The target was the HTH-type transcriptional repressor AseR.

Target sequence: MNRLTNLFKILSDETRLRILVLLFQERCCVCELCGVLNVSQPKISKGLSKLKDLGIVADERKEKFVYYSLKSEDRALLGIIKNIVENIDAYPQLAEDRKNLSDKEKFSSQCCPSY

Starting nanobody: EVQLLESGGGEVQPGGSLRLSCAASGFTFLLYSMSWYRQAPGKQREWVSTINQLDSIGYAESVKGRFTISRDNAKNTLYLQMSSLRAEDTAVYYCAARQAGYNLRPLIDEKNYDYWGQGTLVTVKP

Co-folded model of the target and the binder:
Amino acid sequence: MNRLTNLFKILSDETRLRILVLLFQERCCVCELCGVLNVSQPKISKGLSKLKDLGIVADERKEKFVYYSLKSEDRALLGIIKNIVENIDAYPQLAEDRKNLSDKEKFSSQCCPSY
Amino acid sequence: EVQLLESGGGEVQPGGSLRLSCAASGFTFLLYSMSWYRQAPGKQREWVSTINQLDSIGYAESVKGRFTISRDNAKNTLYLQMSSLRAEDTAVYYCAARQAGYNLRPLIDEKNYDYWGQGTLVTVKP
């Protein structure tokens, strides 16, 4: 039960949850996460650092950028995130985040050069 | 190391069926959008079908109704069930993977996929 309760503690933070929901759908750099979620860079970086320390996200340098993506073998965690994304219209904030995700490149040009 | 290993190709009569498999290793399969592409001799590689990480599915018009894509996340395996095969389906079939590929539409540039398999040959006899 401690593994399962810790999983829900990870997901209970709004910023971490929104990051995970986005990264399930698309890999993103920090600027894209900040823009899509409309959250300050320090708060995004703190959320990413926590998730990276837990082994749930990974960063990768491609040319000039650091991209974040989900990296976890915990099928319970990933299954929960998948189910949330599948029902995303029931969660207005997450639905708005997905809508902004479709235009993420407008945020990357501000501090992340194009691919 | 990442591997995508296609199997199930072979010779078949027109109207016949084949099931292709793509065994994946070295990455978290359920996070990836998985696609089938094919390349006939002397032709450009063409998109066949995609199943994304949310199990949403797209097909090329030329195969719609005849081919069925599926995935088994527990076995890290992608499938393509082909039926009503025609001579024009003769090609090398490739599986490809892209993380967080929500878009079902084909990616024209192969650089947009993270991993490609080596291919399996399907021959539909004339």

Every structure and binding outcome here was predicted by computer, and none was measured in an assay.

## Candidate 1

We began with R98G/Y102N. The binder's Arg98, in CDR3, formed a salt bridge with target Glu26, while Tyr102 grazed the target's Gln25 and its own Arg98.

The candidate scored below the starting design, which remained the baseline. It could not be placed reliably on the target, but losing the salt bridge was a plausible cause.

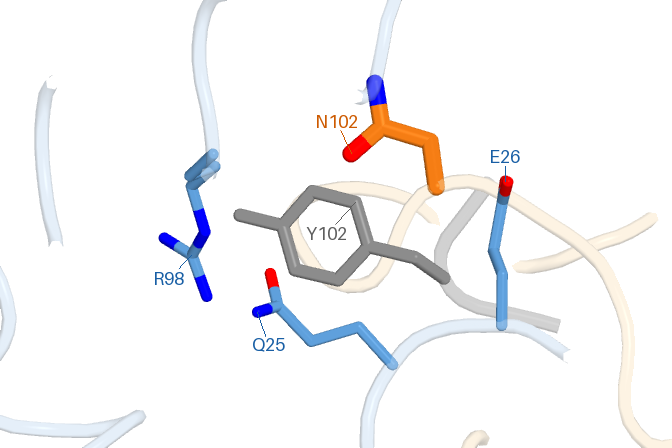
Y102N near target Gln25, Glu26 and Arg98, with the old side chain gray, the new one orange and target residues blue. Here and below, any dashes link polar atoms that lie close in one sampled model; only those that persist from model to model count as bonds in the text.

## Candidate 2

Next came D55N/Q99N. In CDR2, Asp55 paired with target Lys82 but sat near the like-charged Glu86. In CDR3, Gln99 hydrogen-bonded to the backbone of target Leu70.

Predicted affinity increased, and this became the baseline. Asn55 had no steady contact, and Asn99 only brushed target Arg27, Ser69 and Leu70. Tyr102 gained a backbone hydrogen bond to target Glu26, while Ala100 stopped packing against target Gln25. Relief of the repulsion may have outweighed the lost bonds, though neither swap was tested alone.

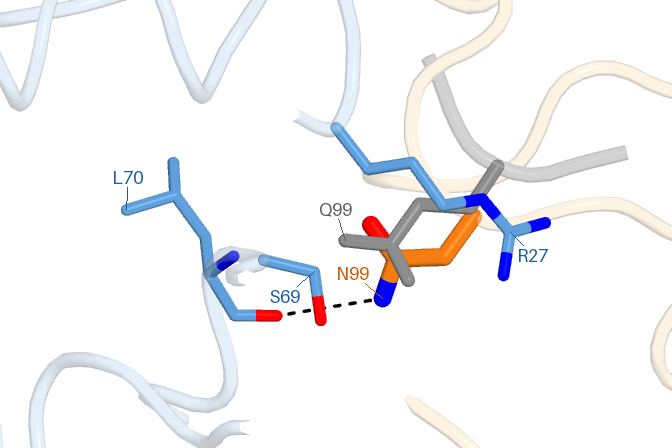
Q99N beside target Arg27, Ser69 and Leu70.

## Candidate 3

L30W/D109H changed a CDR1 leucine resting on target Leu78 and a CDR3 aspartate with no steady partner.

The pair was predicted to be very harmful. No reliable binding arrangement emerged; perhaps tryptophan was too bulky to lie against that target helix.

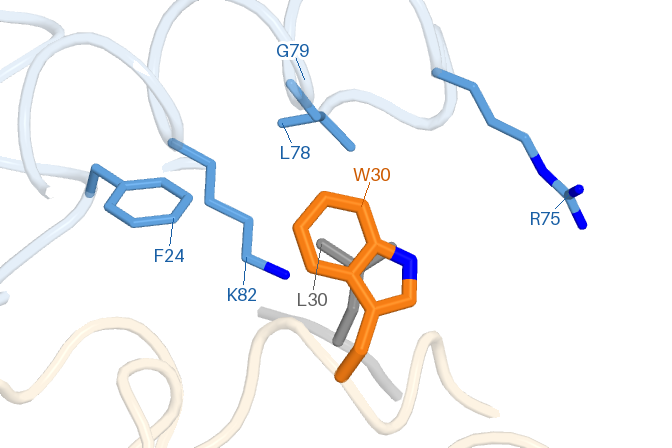
L30W among target Phe24, Arg75, Leu78 and Lys82.

## Candidate 4

R98I/G101E altered CDR3. Binder Arg98 bridged to target Glu26, close to the positive Arg27, and Gly101 skimmed target Gln25 and Glu26.

Predicted affinity decreased sharply, and the binder's placement was uncertain. Removing a positive charge and adding a negative one near Glu26 may have turned attraction into repulsion.

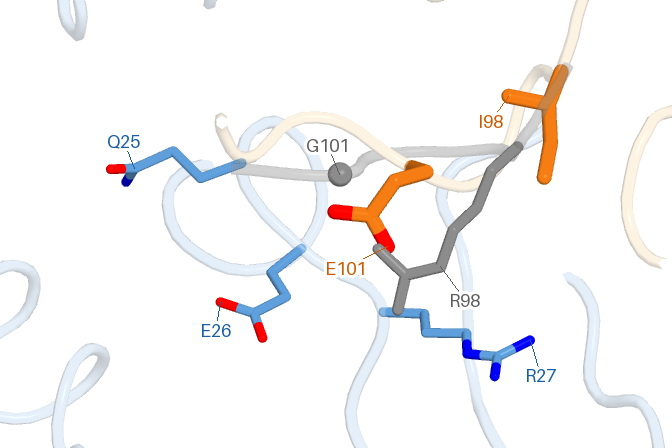
R98I/G101E facing target Gln25, Glu26 and Arg27.

## Candidate 5

Then came L54I/N112Y. Leu54, in CDR2, lay against target Phe24 and Val85, and Asn112, in CDR3, made a backbone hydrogen bond to target Arg27.

These swaps were predicted to stabilize the complex, and both joined the baseline. Ile54 kept its partners and also reached target Glu86, while Tyr112 merely grazed Arg27. Gly101 gained a backbone-to-backbone bond with target Gln25, although hydrogen bonds from Gln53 to target Gln25 and from Tyr102 to target Glu26 disappeared. The gain could have reflected the branched isoleucine's fit or a resettled CDR3.

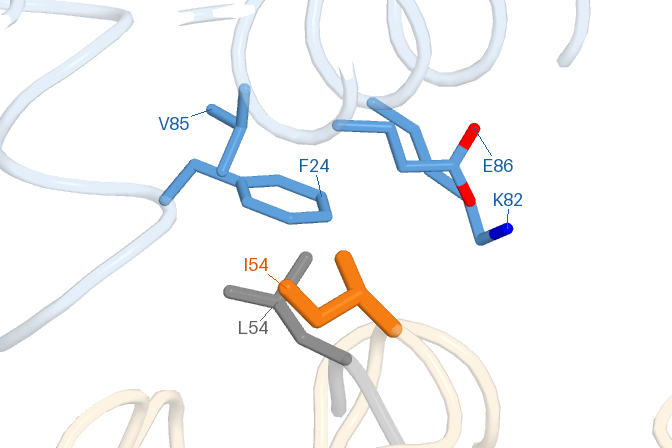
L54I with target Phe24, Lys82, Val85 and Glu86.

## Candidate 6

T28I/I54L/N99Q combined a CDR1 swap with two reversions. Thr28 lightly touched target Ser72, Glu73 and Leu78; Ile54 packed against target Phe24, Val85 and Glu86; and Asn99 brushed target Glu26, Arg27, Ser69 and Leu70.

It scored below the baseline. Ile28 packed against target Lys71 and Glu73, and Gln99 recovered its Leu70 bond, but Leu54 lost Glu86. That loss, or a greasy side chain beside a charged loop, may have been responsible.

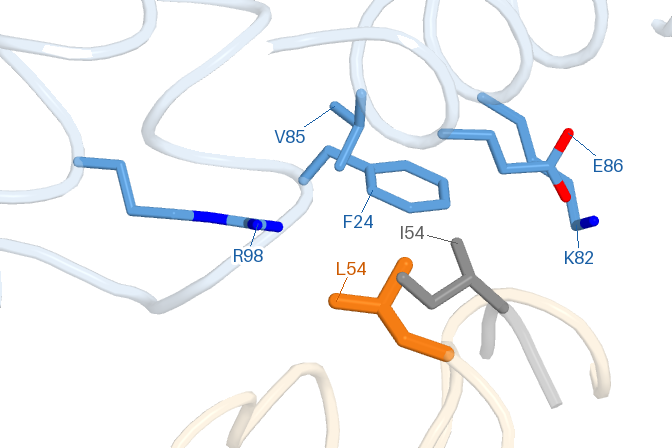
I54L near target Phe24, Val85 and Glu86.

## Candidate 7

In L31Y/I54L/D114E, the outgoing CDR1 leucine sat against target Phe24, Leu70 and Leu78. Ile54 touched target Phe24, Val85 and Glu86, and CDR3's Asp114 formed salt bridges with target Arg27 and Lys62.

The combination was predicted to destabilize the complex greatly. No dependable structure showed why. Tyrosine might have crowded the hydrophobic patch, or the longer glutamate might have misplaced its charge.

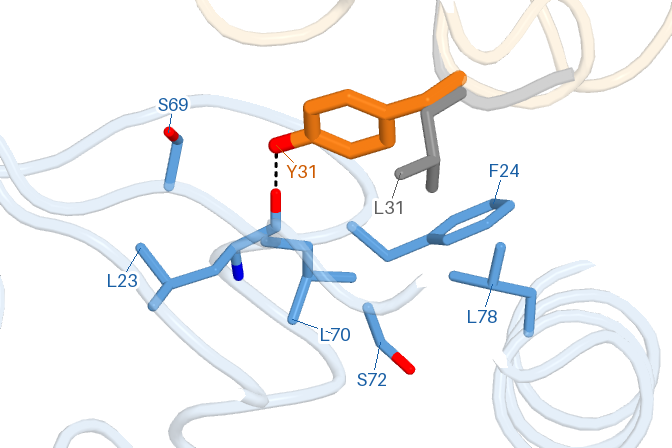
L31Y among target Leu23, Phe24, Leu70 and Leu78.

## Candidate 8

L30I/L31I/Q53N involved the same patch. Leu30 rested on target Leu78, and Leu31 on target Phe24, Leu70 and Leu78. Gln53, in CDR2, packed against Phe24 and hydrogen-bonded to its backbone.

The set was predicted to be helpful and became the baseline. Ile30 and Asn53 preserved their contacts, Ile31 traded Phe24 for target Lys71, and Asn99 gained a hydrogen bond to the Leu70 backbone. Similar chemistry in slightly different shapes may have let the loops seat better.

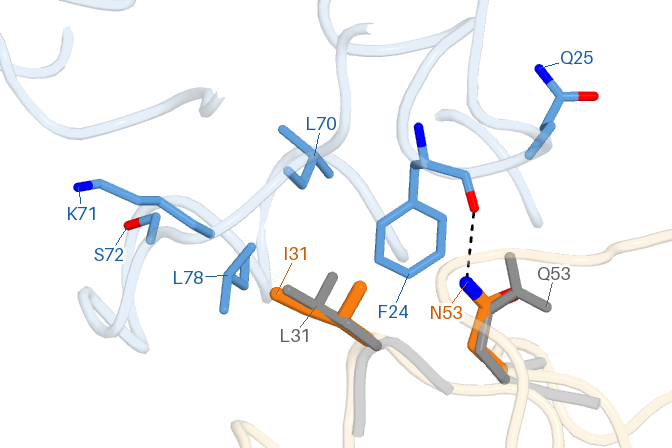
L31I/Q53N with target Phe24, Leu70, Lys71 and Leu78.

## Candidate 9

T28R/N53A/R98Y spanned all three binding loops. Thr28 skimmed target Lys71 through Glu73 and Leu78, Asn53 bonded to target Phe24, and binder Arg98 paired with target Glu26.

This scored far below the baseline, with no trustworthy placement. Alanine's side chain could not supply the hydrogen bond, nor tyrosine the salt bridge, and either loss could have mattered.

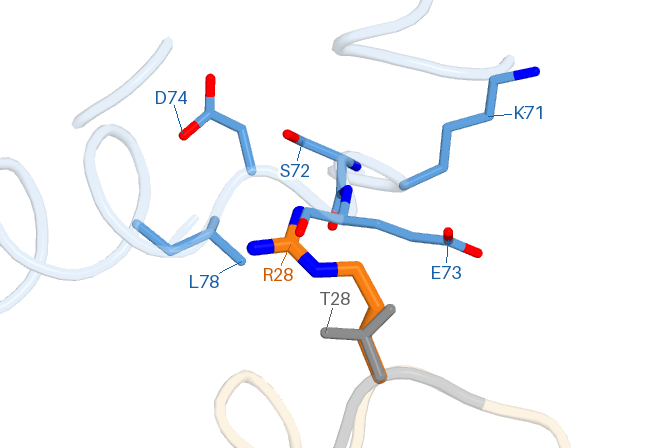
T28R, overlaid on the earlier design's pose, near target Lys71, Glu73 and Asp74.

## Candidate 10

T28H/R98H put histidines in place of the threonine grazing the target's Lys71 loop and the arginine paired with target Glu26.

Predicted affinity decreased steeply. His28 bonded to the Lys71 backbone and packed along that loop, but His98 made only glancing contact with target Glu26 and Arg27. Shorter and mostly uncharged, histidine probably could not replace arginine, despite the contacts gained elsewhere.

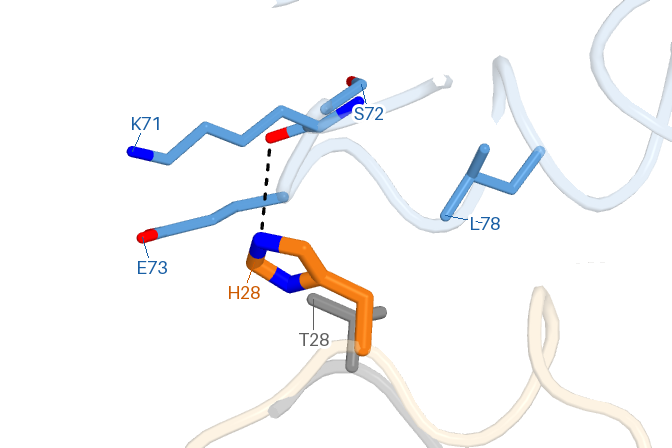
T28H beside target Lys71, Ser72, Glu73 and Leu78.

## Candidate 11

We moved on to Y102T/D114Y. Tyr102 by now packed against target Gln25 and shared a backbone-to-backbone hydrogen bond with it. Asp114 bridged to target Arg27.

The swaps were predicted to be strongly harmful. Thr102 retained both interactions, while Tyr114 offered Arg27 only a hydrogen bond. The missing charge pair was the likelier cause, though the smaller threonine may have contributed.

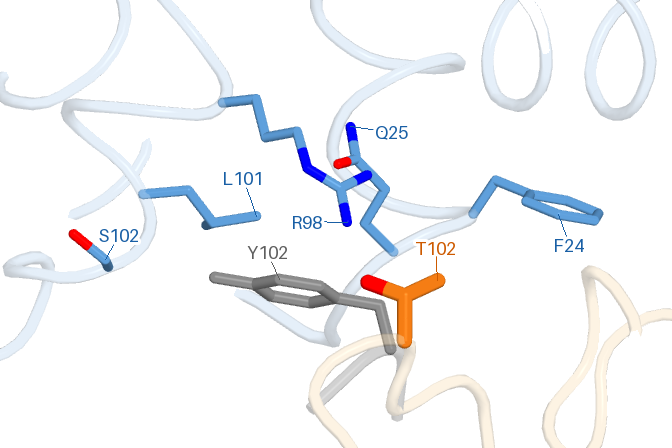
Y102T near target Gln25, Arg98, Leu101 and Ser102.

## Candidate 12

N53D/D114E replaced the amide bonded to the backbone of target Phe24 and lengthened the acid paired with target Arg27.

A large destabilization of the complex was predicted, and no convincing arrangement appeared. Aspartate's side chain normally cannot donate a hydrogen bond, which offered one explanation; glutamate's extra reach offered another.

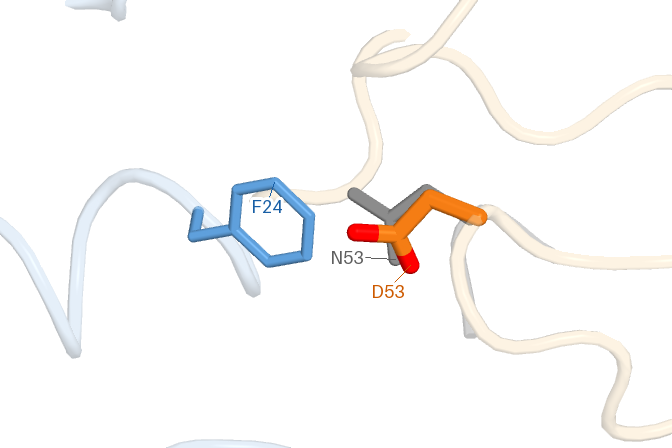
N53D, overlaid on the earlier design's pose, beside target Phe24.

## Candidate 13

Next was I31F/A100M/Y102F. Ile31 lay against target Leu70, Lys71 and Leu78, Ala100 against target Phe24, Gln25 and Glu26, and Tyr102 against that same Gln25.

The candidate scored far below the baseline, and its contacts could not be established. Larger side chains at binder positions 31 and 100 may have pushed the surfaces apart.

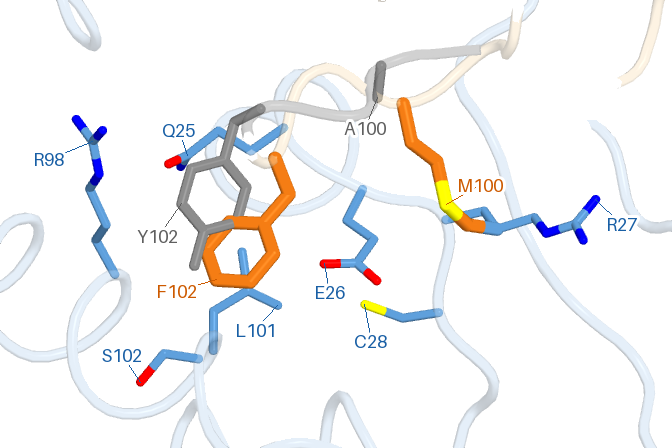
A100M/Y102F near target Gln25, Glu26, Arg27 and Arg98.

## Candidate 14

I30V/Y102N/D114R changed the binder residues touching target Leu78, Gln25 and Arg27, respectively.

Predicted affinity decreased greatly, leaving no clear binding geometry. Arginine at binder position 114 probably repelled Arg27, and the two smaller side chains may have given up packing.

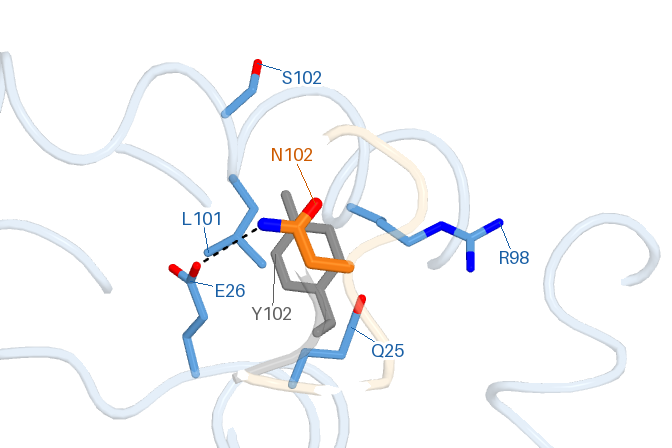
Y102N with target Gln25, Glu26, Arg98 and Leu101.

## Candidate 15

In N53F/Y102M, the outgoing asparagine both packed against and bonded to target Phe24, as the tyrosine did with target Gln25.

This pair was predicted to be very harmful. The modelled placement was unreliable, but phenylalanine added bulk and lacked the amide's hydrogen bond, a plausible double cost.

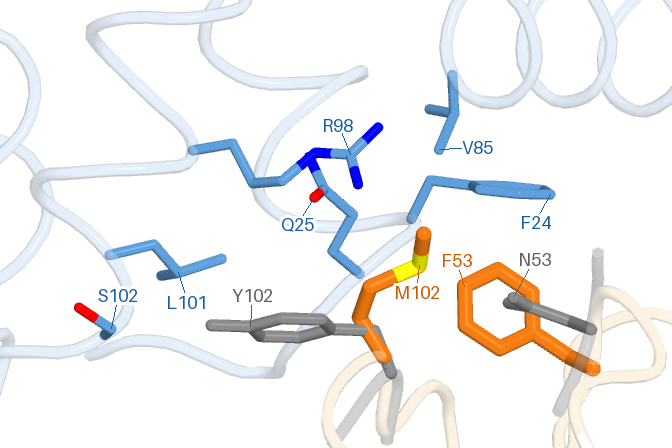
N53F/Y102M among target Phe24, Gln25, Val85 and Arg98.

## Candidate 16

R98W/Y102L replaced the arginine bridging to target Glu26 and the tyrosine lying on target Gln25.

It scored below the baseline. Trp98 only grazed target Arg27, and Leu102 kept the Gln25 packing without the backbone bond. Hydrophobic side chains apparently did not make up for the lost polar interactions.

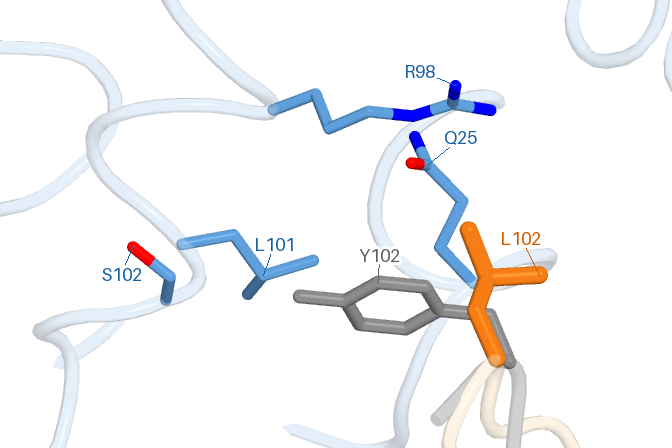
Y102L beside target Gln25, Arg98, Leu101 and Ser102.

## What the predictions favored

The best design was candidate 8, which carried L30I/L31I/Q53N/L54I/D55N/Q99N/N112Y. It scored far above the start, with a confidently predicted interface.

Final nanobody: EVQLLESGGGEVQPGGSLRLSCAASGFTFIIYSMSWYRQAPGKQREWVSTINNINSIGYAESVKGRFTISRDNAKNTLYLQMSSLRAEDTAVYYCAARNAGYNLRPLIDEKYYDYWGQGTLVTVKP

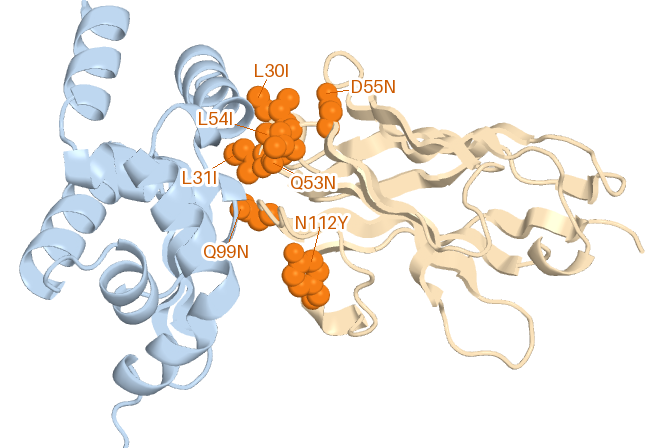
The final complex, with the target pale blue, the binder pale orange and side chains that differ from the start as orange spheres.

Because swaps always came in groups, preferences at single positions remained inferences. The predictions favored medium-sized aliphatic side chains on the target's hydrophobic surface: binder Ile30 and Ile31 around target Leu70 and Leu78, and Ile54 against target Val85. They favored short amides at binder positions 53 and 99, bonding to the target backbone at Phe24 and Leu70. In CDR3, the small Ala100 and Gly101, together with Tyr102, lay along target Gln25, while binder Arg98 and Asp114 supplied opposite charges to target Glu26 and Arg27.

The predictions argued against aromatic bulk at binder positions 30 and 31, and against giving up the amide at 53. Every candidate that replaced the binder's Arg98, Tyr102 or Asp114 scored below its baseline, even when glutamate preserved the charge at 114. At the main contacts, they favored small adjustments of shape that kept both charge pairs intact.